# Reading a nanobody interface with a DUF1364 protein

The starting design is a nanobody (VHH) that rests all three of its CDR loops against the target, a DUF1364 domain-containing protein.

Target sequence: MSHYRNEKLRRAVASLPCQAEDCGIEGQTQASHSNQLRDGKGMGIKAHDYRLAALCVACHQQIDQGRDLSRSERQERWDEAHRRTIGLLFERGLVVVK

Starting nanobody: QLQLVESGGGLVQPGGSLRLSCEASGFTVRRSNMYWYRQAPGKQRELVAFIYPGDITGYADSVKGRFTISRDNAKNTVYLQMNSLRPEDTAIYYCAKHRRSGYTLIDYWGKGTPVTVSS

Predicted structure:
């Protein structure tokens, strides 16, 4: 299975404000890939580019390694940020269906 | 209902120290992104520091090395230790929490605690 890669999509995601729960910091967002195997994540291989969340550095770090949250809580936070990211990409017209 | 109550502000000389407290109710600090902002007279409110679950912290450049944000999860309280205070640190200091409703960020602020740094 070939991985979906799309640099324009990654740049569009990085242009959004951070979509993490209870974070409103803008201007320093990264396009954060899923860490889930079902999304194409493997050893040394990033997930598909359609599984991205707009996250600032601090929120990305919290999701990857925050000790006050379980792994399952961190996954849910990423998933919610991803859902908001996808919605916002369409609402702002950065992604359209032809 | 969400509430934030700041305390610990006051009058202090340049070079002095103050410790601000923010007692939260209606949500758990341990699981929350928490923020300190300040607003000087005639200026916009600005971010001072944040603390996230896992004790991930950040600071405005103007306060790095002088201010330390921390929390006591058992007391549901966030602190801001302010050292080497300068006259430009004079402001009302606010504890804050944000919450998303859809794509909209909703802000919760305390009443603020005034800090004056003056000779």
């Amino acid at each position: 299975m070939s991985h979906y890669r799309n640099e324009k999509l990654r740049r569009a995601v990085a242009s959004l404000p951070c979509q993490a729960e209870d974070c409103g910091i803008e201007g320093q967002t990264q396009a954060s890939h899923s860490n889930q195997l079902r999304d194409g994540k493997g050893m040394g291989i990033k997930a598909h580019d359609y599984r991205l969340a707009a996250l600032c550095v601090a929120c990305h770090q919290q999701i990857d390694q925050g000790r006050d949250l379980s792994r399952s809580e961190r996954q849910e936070r990423w998933d919610e940020a991803h859902r908001r990211t996808i919605g916002l990409l369409f609402e702002r017209g950065l992604v359209v269906v032809k | 209902q969400l509430q934030l109550v700041e305390s610990g502000g006051g009058l202090v000389q340049p070079g002095g120290s103050l410790r601000l407290s923010c007692e939260a109710s209606g949500f758990t600090v341990r699981r929350s992104n928490m923020y300190w902002y300040r607003q000087a007279p005639g200026k916009q409110r600005e971010l001072v520091a944040f603390i996230y679950p896992g004790d991930i912290t950040g600071y405005a450049d103007s306060v790095k090395g002088r201010f330390t944000i921390s929390r006591d999860n058992a007391k549901n309280t966030v602190y801001l230790q302010m050292n080497s205070l300068r006259p430009e640190d004079t402001a009302i200091y606010y504890c804050a929490k944000h919450r998303r409703s859809g794509y909209t960020l909703i802000d919760y602020w305390g009443k603020g605690t005034p800090v004056t740094v003056s000779s």

CDR1 reaches target D22 and E73, CDR2 lies along target A58, Q62 and R67, and CDR3 spans the target's C18 to C23 loop and the helix carrying R84. Numbering is sequential along each chain and follows no antibody scheme. All structures and outcomes here are computed, not measured.

Each step applies one or more swaps to the parent sequence, the best design so far.

## Step 1: R30H/R31W/Y35K

Q: In CDR1, R30 contacts target D68, R31 forms a salt bridge with target E73, and Y35 meets target D22 and I25. Can R30H/R31W/Y35K be regarded as beneficial for engaging the target?

A: No, it is predicted to be highly detrimental. The variant has no reliable placement, and the loss cannot be assigned to any one swap.

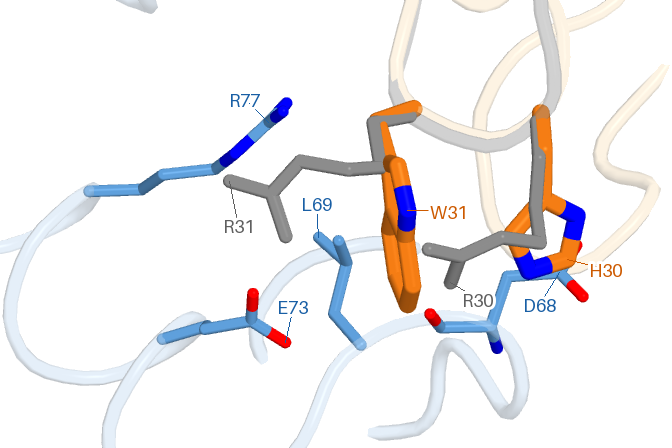
R31W and R30H overlaid on the parent pose near target D68, E73 and R77, with old side chains gray, new ones orange and target residues blue. These views use one predicted model apiece and draw its polar contacts as dashes; the text counts only contacts that most of the models share.

## Step 2: S32Y/Y35N

Q: Binder S32 grazes target D22, while binder Y35 hydrogen-bonds to the D22 backbone and leans on target I25. Would S32Y/Y35N be worth keeping?

A: No, predicted binding declines steeply, and no dependable pose emerges. Crowding at 32 or the missing ring at 35 could be responsible.

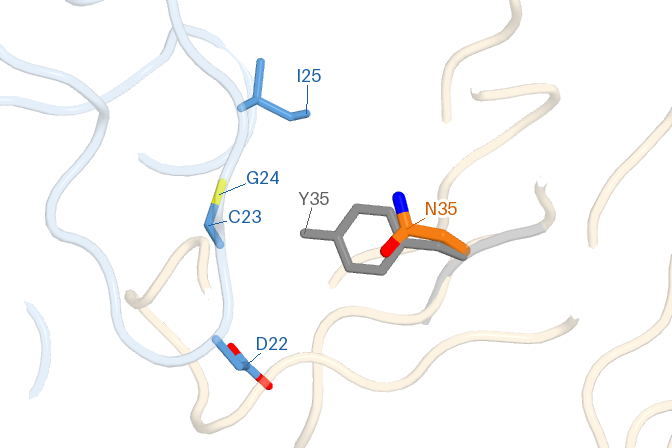
Y35N overlaid on the parent pose beside target D22 through I25.

## Step 3: Y35S

Q: Binder Y35 spans target D22 and I25, and serine offers a hydroxyl on a smaller side chain. Does Y35S make this a better binder?

A: No, a far worse one in the prediction, with no convincing placement. Serine probably lacks both the reach to the D22 backbone and the surface to cover I25. Losing tyrosine could also explain steps 1 and 2.

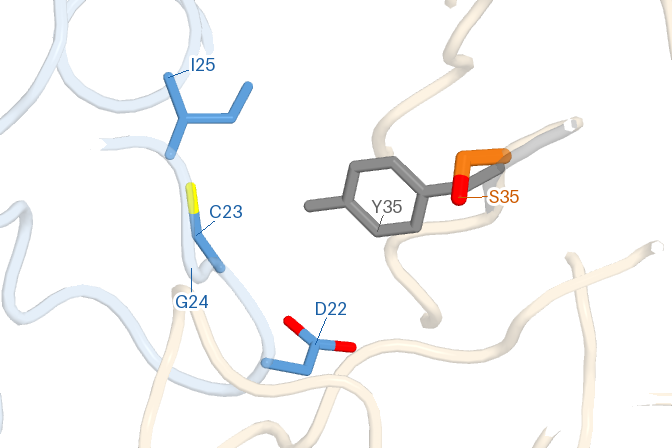
Y35S overlaid on the parent pose near target D22, G24 and I25.

## Step 4: N33F/Y35H

Q: Binder N33 hydrogen-bonds to target D22 and Q62, beside binder Y35 on target I25. Could N33F/Y35H give a tighter hold?

A: No, the modelled hold is far looser and the pose uncertain. Phenylalanine cannot supply asparagine's side-chain hydrogen bonds, and histidine is shorter than tyrosine; either may matter.

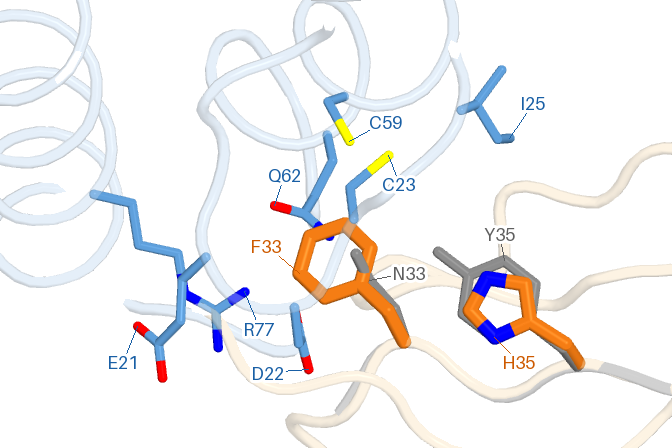
N33F and Y35H overlaid on the parent pose among target D22, I25 and Q62.

## Step 5: G54M/K97R/H98Y

Q: The backbone of CDR2's G54 bonds to target R67 and D68. In CDR3, K97 forms a salt bridge with target D22, which H98 only brushes. Does G54M/K97R/H98Y raise, lower or preserve binding?

A: It lowers predicted binding. M54 rests against target R67 and Y98 against target G24, but R97 hardly meets D22. Binder R30 also loses target D68, and binder R31 its salt bridge. The added packing apparently cannot repay the lost polar contacts.

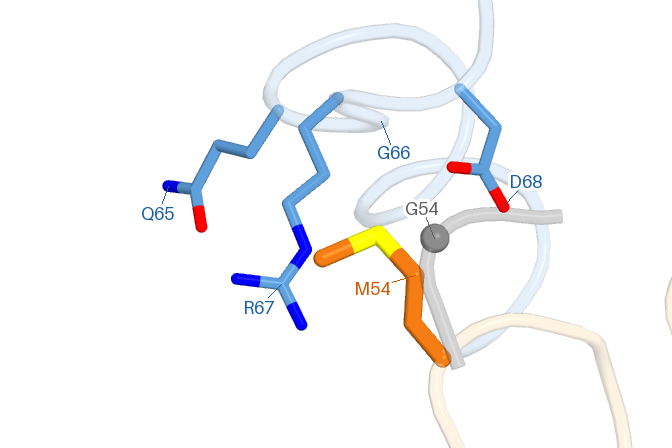
G54M beside target G66, R67 and D68.

## Step 6: P53L/R100K

Q: CDR2's P53 sits against target Q62 and L69. CDR3's R100 bonds to the backbone of target C18, A20 and C23 and lies against R84. Would the P53L/R100K variant bind more weakly than the parent sequence, or more strongly?

A: More strongly, by prediction, so both swaps carry forward. L53 gains a backbone hydrogen bond to Q62. K100 keeps the loop bonds and adds a backbone pairing with target E21, while binder R30 lets go of target D68. Replacing proline frees a backbone NH, and lysine may fit the loop more neatly, but their contributions are not separated.

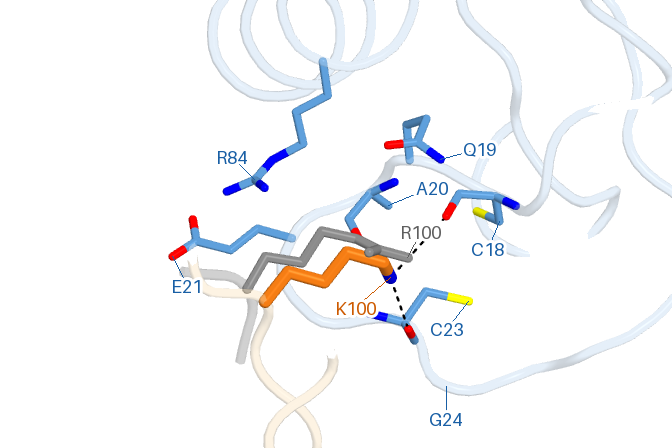
R100K with target C18, A20, E21, C23 and R84.

## Step 7: R31N

Q: Binder R31 pairs with E73 on a target helix. Can R31N be regarded as beneficial?

A: No, it is computed to be severely detrimental, leaving no trustworthy pose. Short, neutral asparagine cannot form the salt bridge, which suggests that arginine's reach and charge help anchor CDR1.

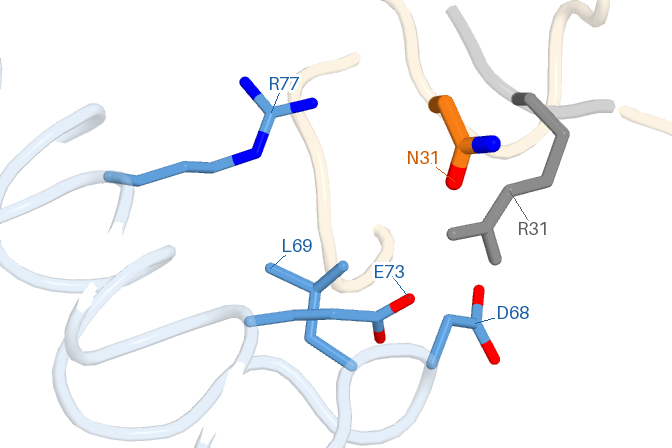
R31N near target E73 and R77.

## Step 8: F50L/K100Y/G102E

Q: Binder F50 covers target I25 and A58, binder K100 grips the target's C18 to C23 loop, and the backbone of binder G102 bonds to target R84. If F50L/K100Y/G102E were adopted, would it be worth keeping?

A: No, modelled binding declines. L50 loses I25, and E102 scarcely reaches R84 despite its opposite charge. Y100 spreads across the loop and bonds to target Q19, but gives up the bonds to A20 and C23. Broader contact may not compensate for these specific losses.

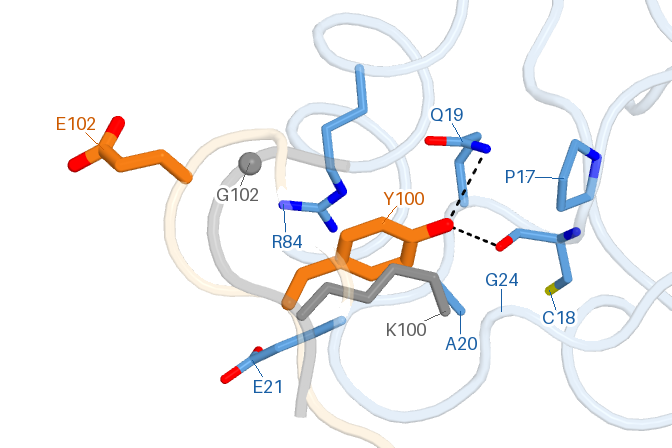
K100Y and G102E with target C18, Q19, E21 and R84.

## Step 9: F50I

Q: The ring of CDR2's F50 lies against target I25 and A58. Does F50I make this a better binder?

A: No, it is predicted to be much worse, with no settled placement. Isoleucine is also hydrophobic, so shape probably matters: a shorter, branched chain may not span both target residues, as leucine did not in step 8.

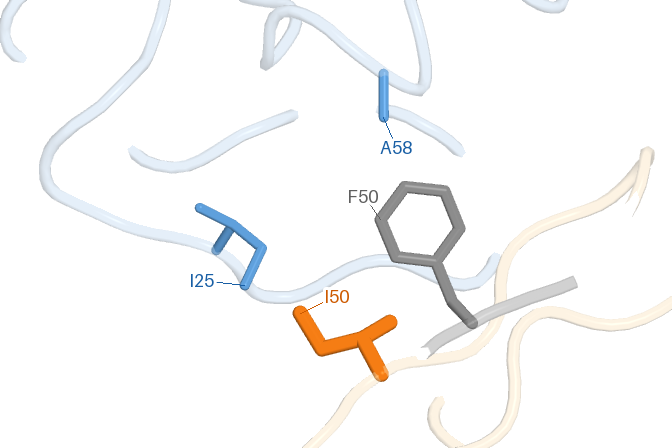
F50I beside target I25 and A58.

## Step 10: Y52F/D55G/R99K

Q: Binder Y52 contacts target A58, C59 and Q62. Binder D55 now sits near the like-charged target D68, and binder R99 skims target E21 and D22. Could Y52F/D55G/R99K give a tighter hold?

A: Yes, the predicted hold is tighter, and all three swaps join the parent sequence. F52 adds contact with target I25, K99 settles against E21, and G55 only grazes target R67. Binder Y35 gains a bond to the target G24 backbone but leaves I25, and binder K100 loses its bond to target C18. Relief of charge repulsion and better nonpolar packing are both plausible causes.

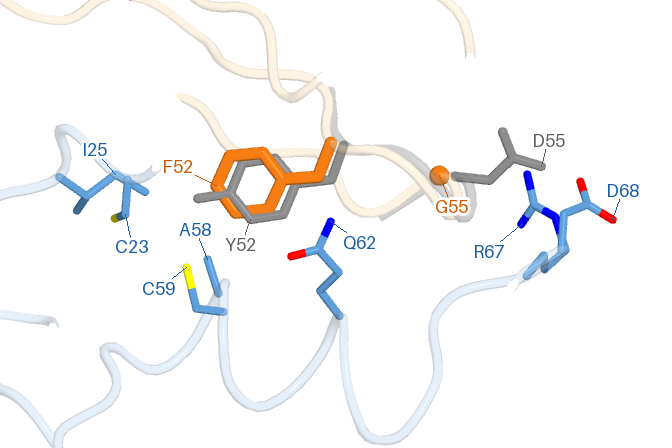
Y52F and D55G with target I25, A58, Q62, R67 and D68.

## Step 11: K100M/G102I

Q: Binder K100 bonds to the backbone of target A20 and C23, and binder G102 to target R84. Does K100M/G102I raise, lower or preserve binding?

A: It sharply lowers expected binding, and the pose is unresolved. Methionine lacks lysine's hydrogen-bond donor, while isoleucine may crowd or stiffen CDR3.

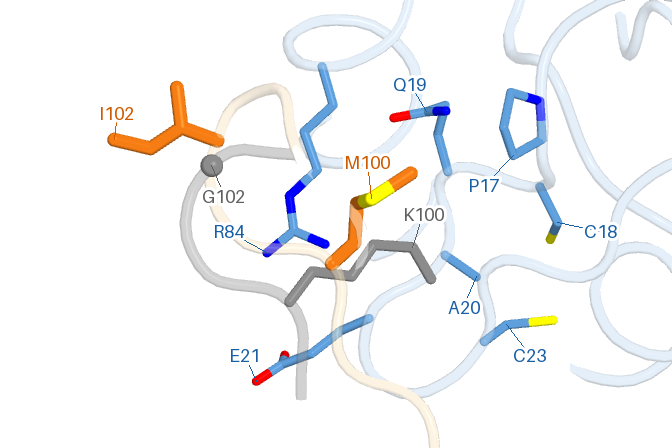
K100M and G102I near target A20, C23 and R84.

## Step 12: D107S

Q: D107, late in CDR3, makes no consistent contact with the target. Would the D107S variant bind more weakly than the parent sequence, or more strongly?

A: More strongly, as computed, and the swap is kept. S107 makes no consistent contact either, yet binder Y35 regains target I25 and binder K100 regains its bond to target C18. An indirect effect on loop shape or charge is possible, but local contacts do not explain the gain.

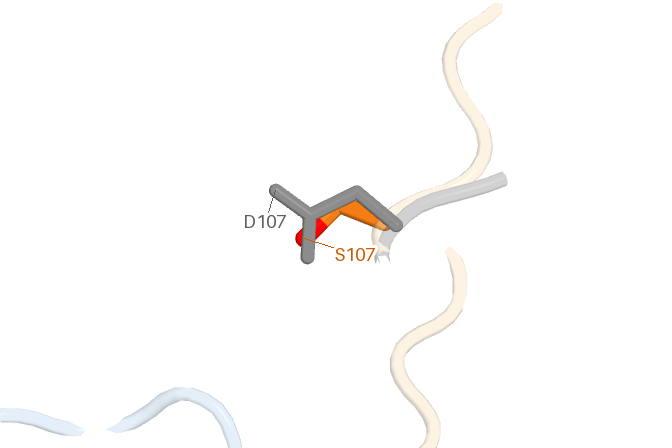
D107S, with no target residue close enough to be drawn.

## Step 13: N33T/L53V

Q: Binder N33 links target D22 and Q62, and the backbone of binder L53 also bonds to Q62. Can N33T/L53V be regarded as beneficial?

A: No, it is strongly detrimental in the model. T33 holds D22 but loses Q62, while V53 retains its backbone bond. Threonine may be too short to link both residues, though valine could share the blame.

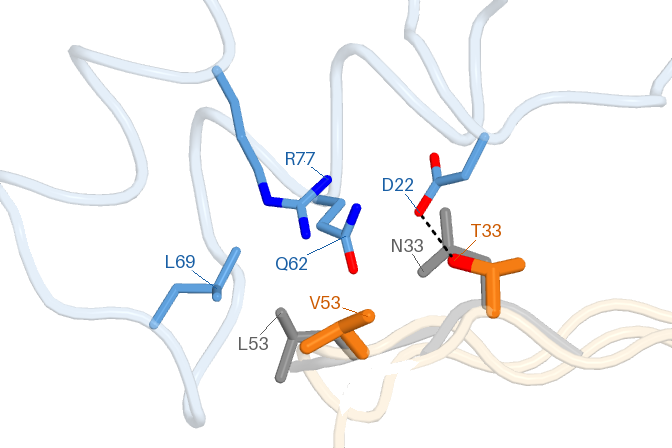
L53V and N33T with target D22, Q62 and L69.

## Step 14: H98Q/L105M

Q: CDR3's H98 and L105 both press against target G24. Would H98Q/L105M be worth keeping?

A: No, predicted binding falls a long way, with no reliable arrangement. Glycine exposes the target backbone to close packing, and these more flexible replacements may cover it less well.

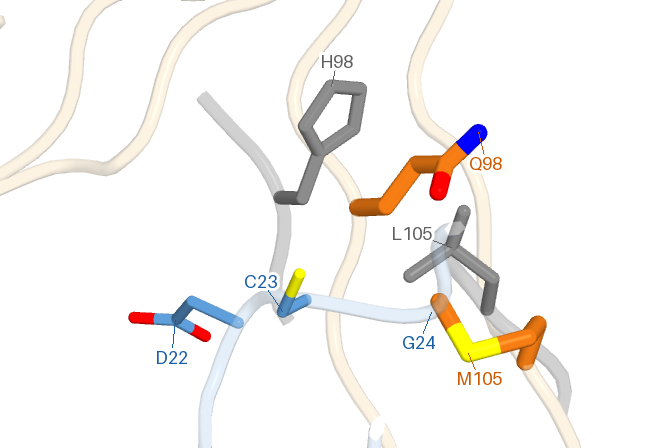
H98Q and L105M near target D22, C23 and G24.

## Step 15: R31E/K100W

Q: Binder R31 pairs with target E73, and binder K100 bonds to the backbone of target C18, A20 and C23. Does R31E/K100W make this a better binder?

A: No, a much worse one by computation. E31 has no stable contact, plausibly because E73 repels it. W100 covers more of the loop but loses the bond to C23, and binder F52 loses target I25 and Q62. Charge reversal, added bulk or both may unseat the nanobody.

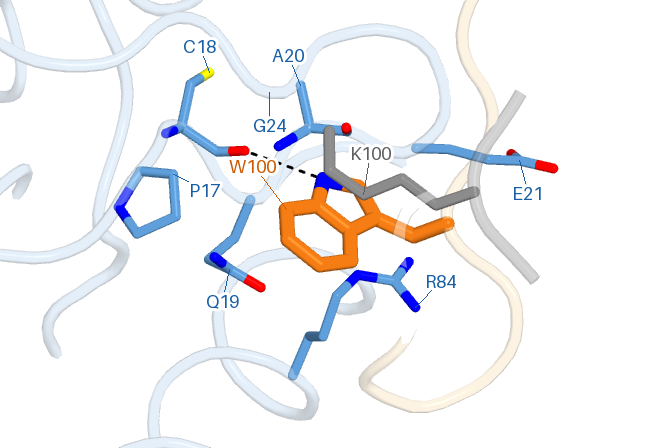
K100W among target P17, Q19, E21, G24 and R84.

## Step 16: F52Y/L53F/G54S

Q: Binder F52 touches target I25, A58, C59 and Q62. The backbones of binder L53 and G54 bond to target Q62 and R67, respectively. Could F52Y/L53F/G54S give a tighter hold?

A: No, the expected hold is far looser. Y52 loses I25, F53 adds contact with target L69 and R77, and S54 trades R67 for Q62. CDR2 may need glycine's flexibility here, consistent with step 5, although neither step isolates that swap.

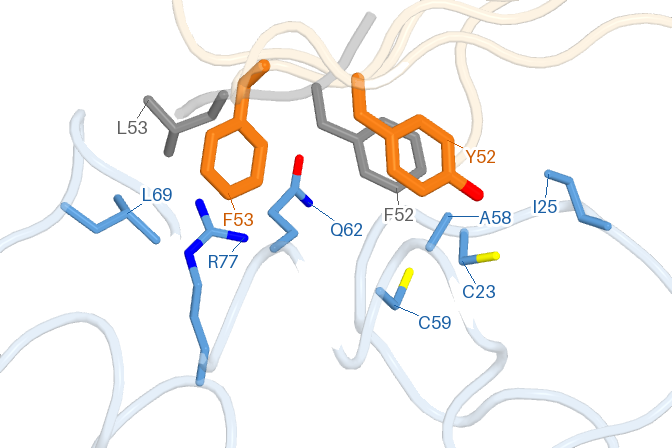
F52Y and L53F with target I25, Q62, L69 and R77.

## The resulting design

The best design is the one from step 12. It carries Y52F/P53L/D55G/R99K/R100K/D107S and is predicted to bind far better than the start, with a confidently modelled interface.

Final nanobody: QLQLVESGGGLVQPGGSLRLSCEASGFTVRRSNMYWYRQAPGKQRELVAFIFLGGITGYADSVKGRFTISRDNAKNTVYLQMNSLRPEDTAIYYCAKHKKSGYTLISYWGKGTPVTVSS

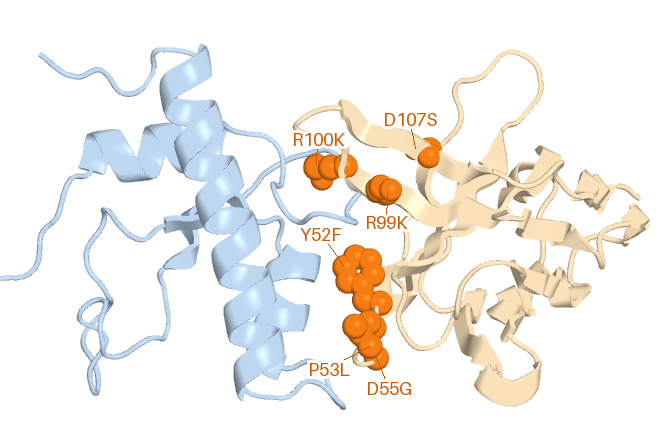
The whole final complex, with the target pale blue, the binder pale orange and side chains that differ from the start as orange spheres.

## What this target wants from a binder

Single swaps give the clearest evidence. The predictions favor a long, positive side chain at binder 31 facing target E73, tyrosine at 35 to reach the backbone of target D22 and G24, and phenylalanine at 50 over target I25 and A58. They also prefer serine to aspartate at 107, apparently indirectly.

Combined swaps give more tentative guidance. They favor binder N33 linking target D22 and Q62, and a CDR2 with F52, L53 and glycines at 54 and 55. In CDR3, they favor K100 donating hydrogen bonds to the target loop's backbone, H98 and L105 covering target G24, and G102 beside target R84. Binder Y103 lies along the neighboring helix surface but is never varied.

The predictions argue against shortening the side chains at binder 31, 35 and 50, and less directly against placing acids beside target D68 or E73. Bulk is no substitute for well-placed hydrogen bonds: variants with large rings at 100 touch more of the target's loop, yet are predicted to bind worse.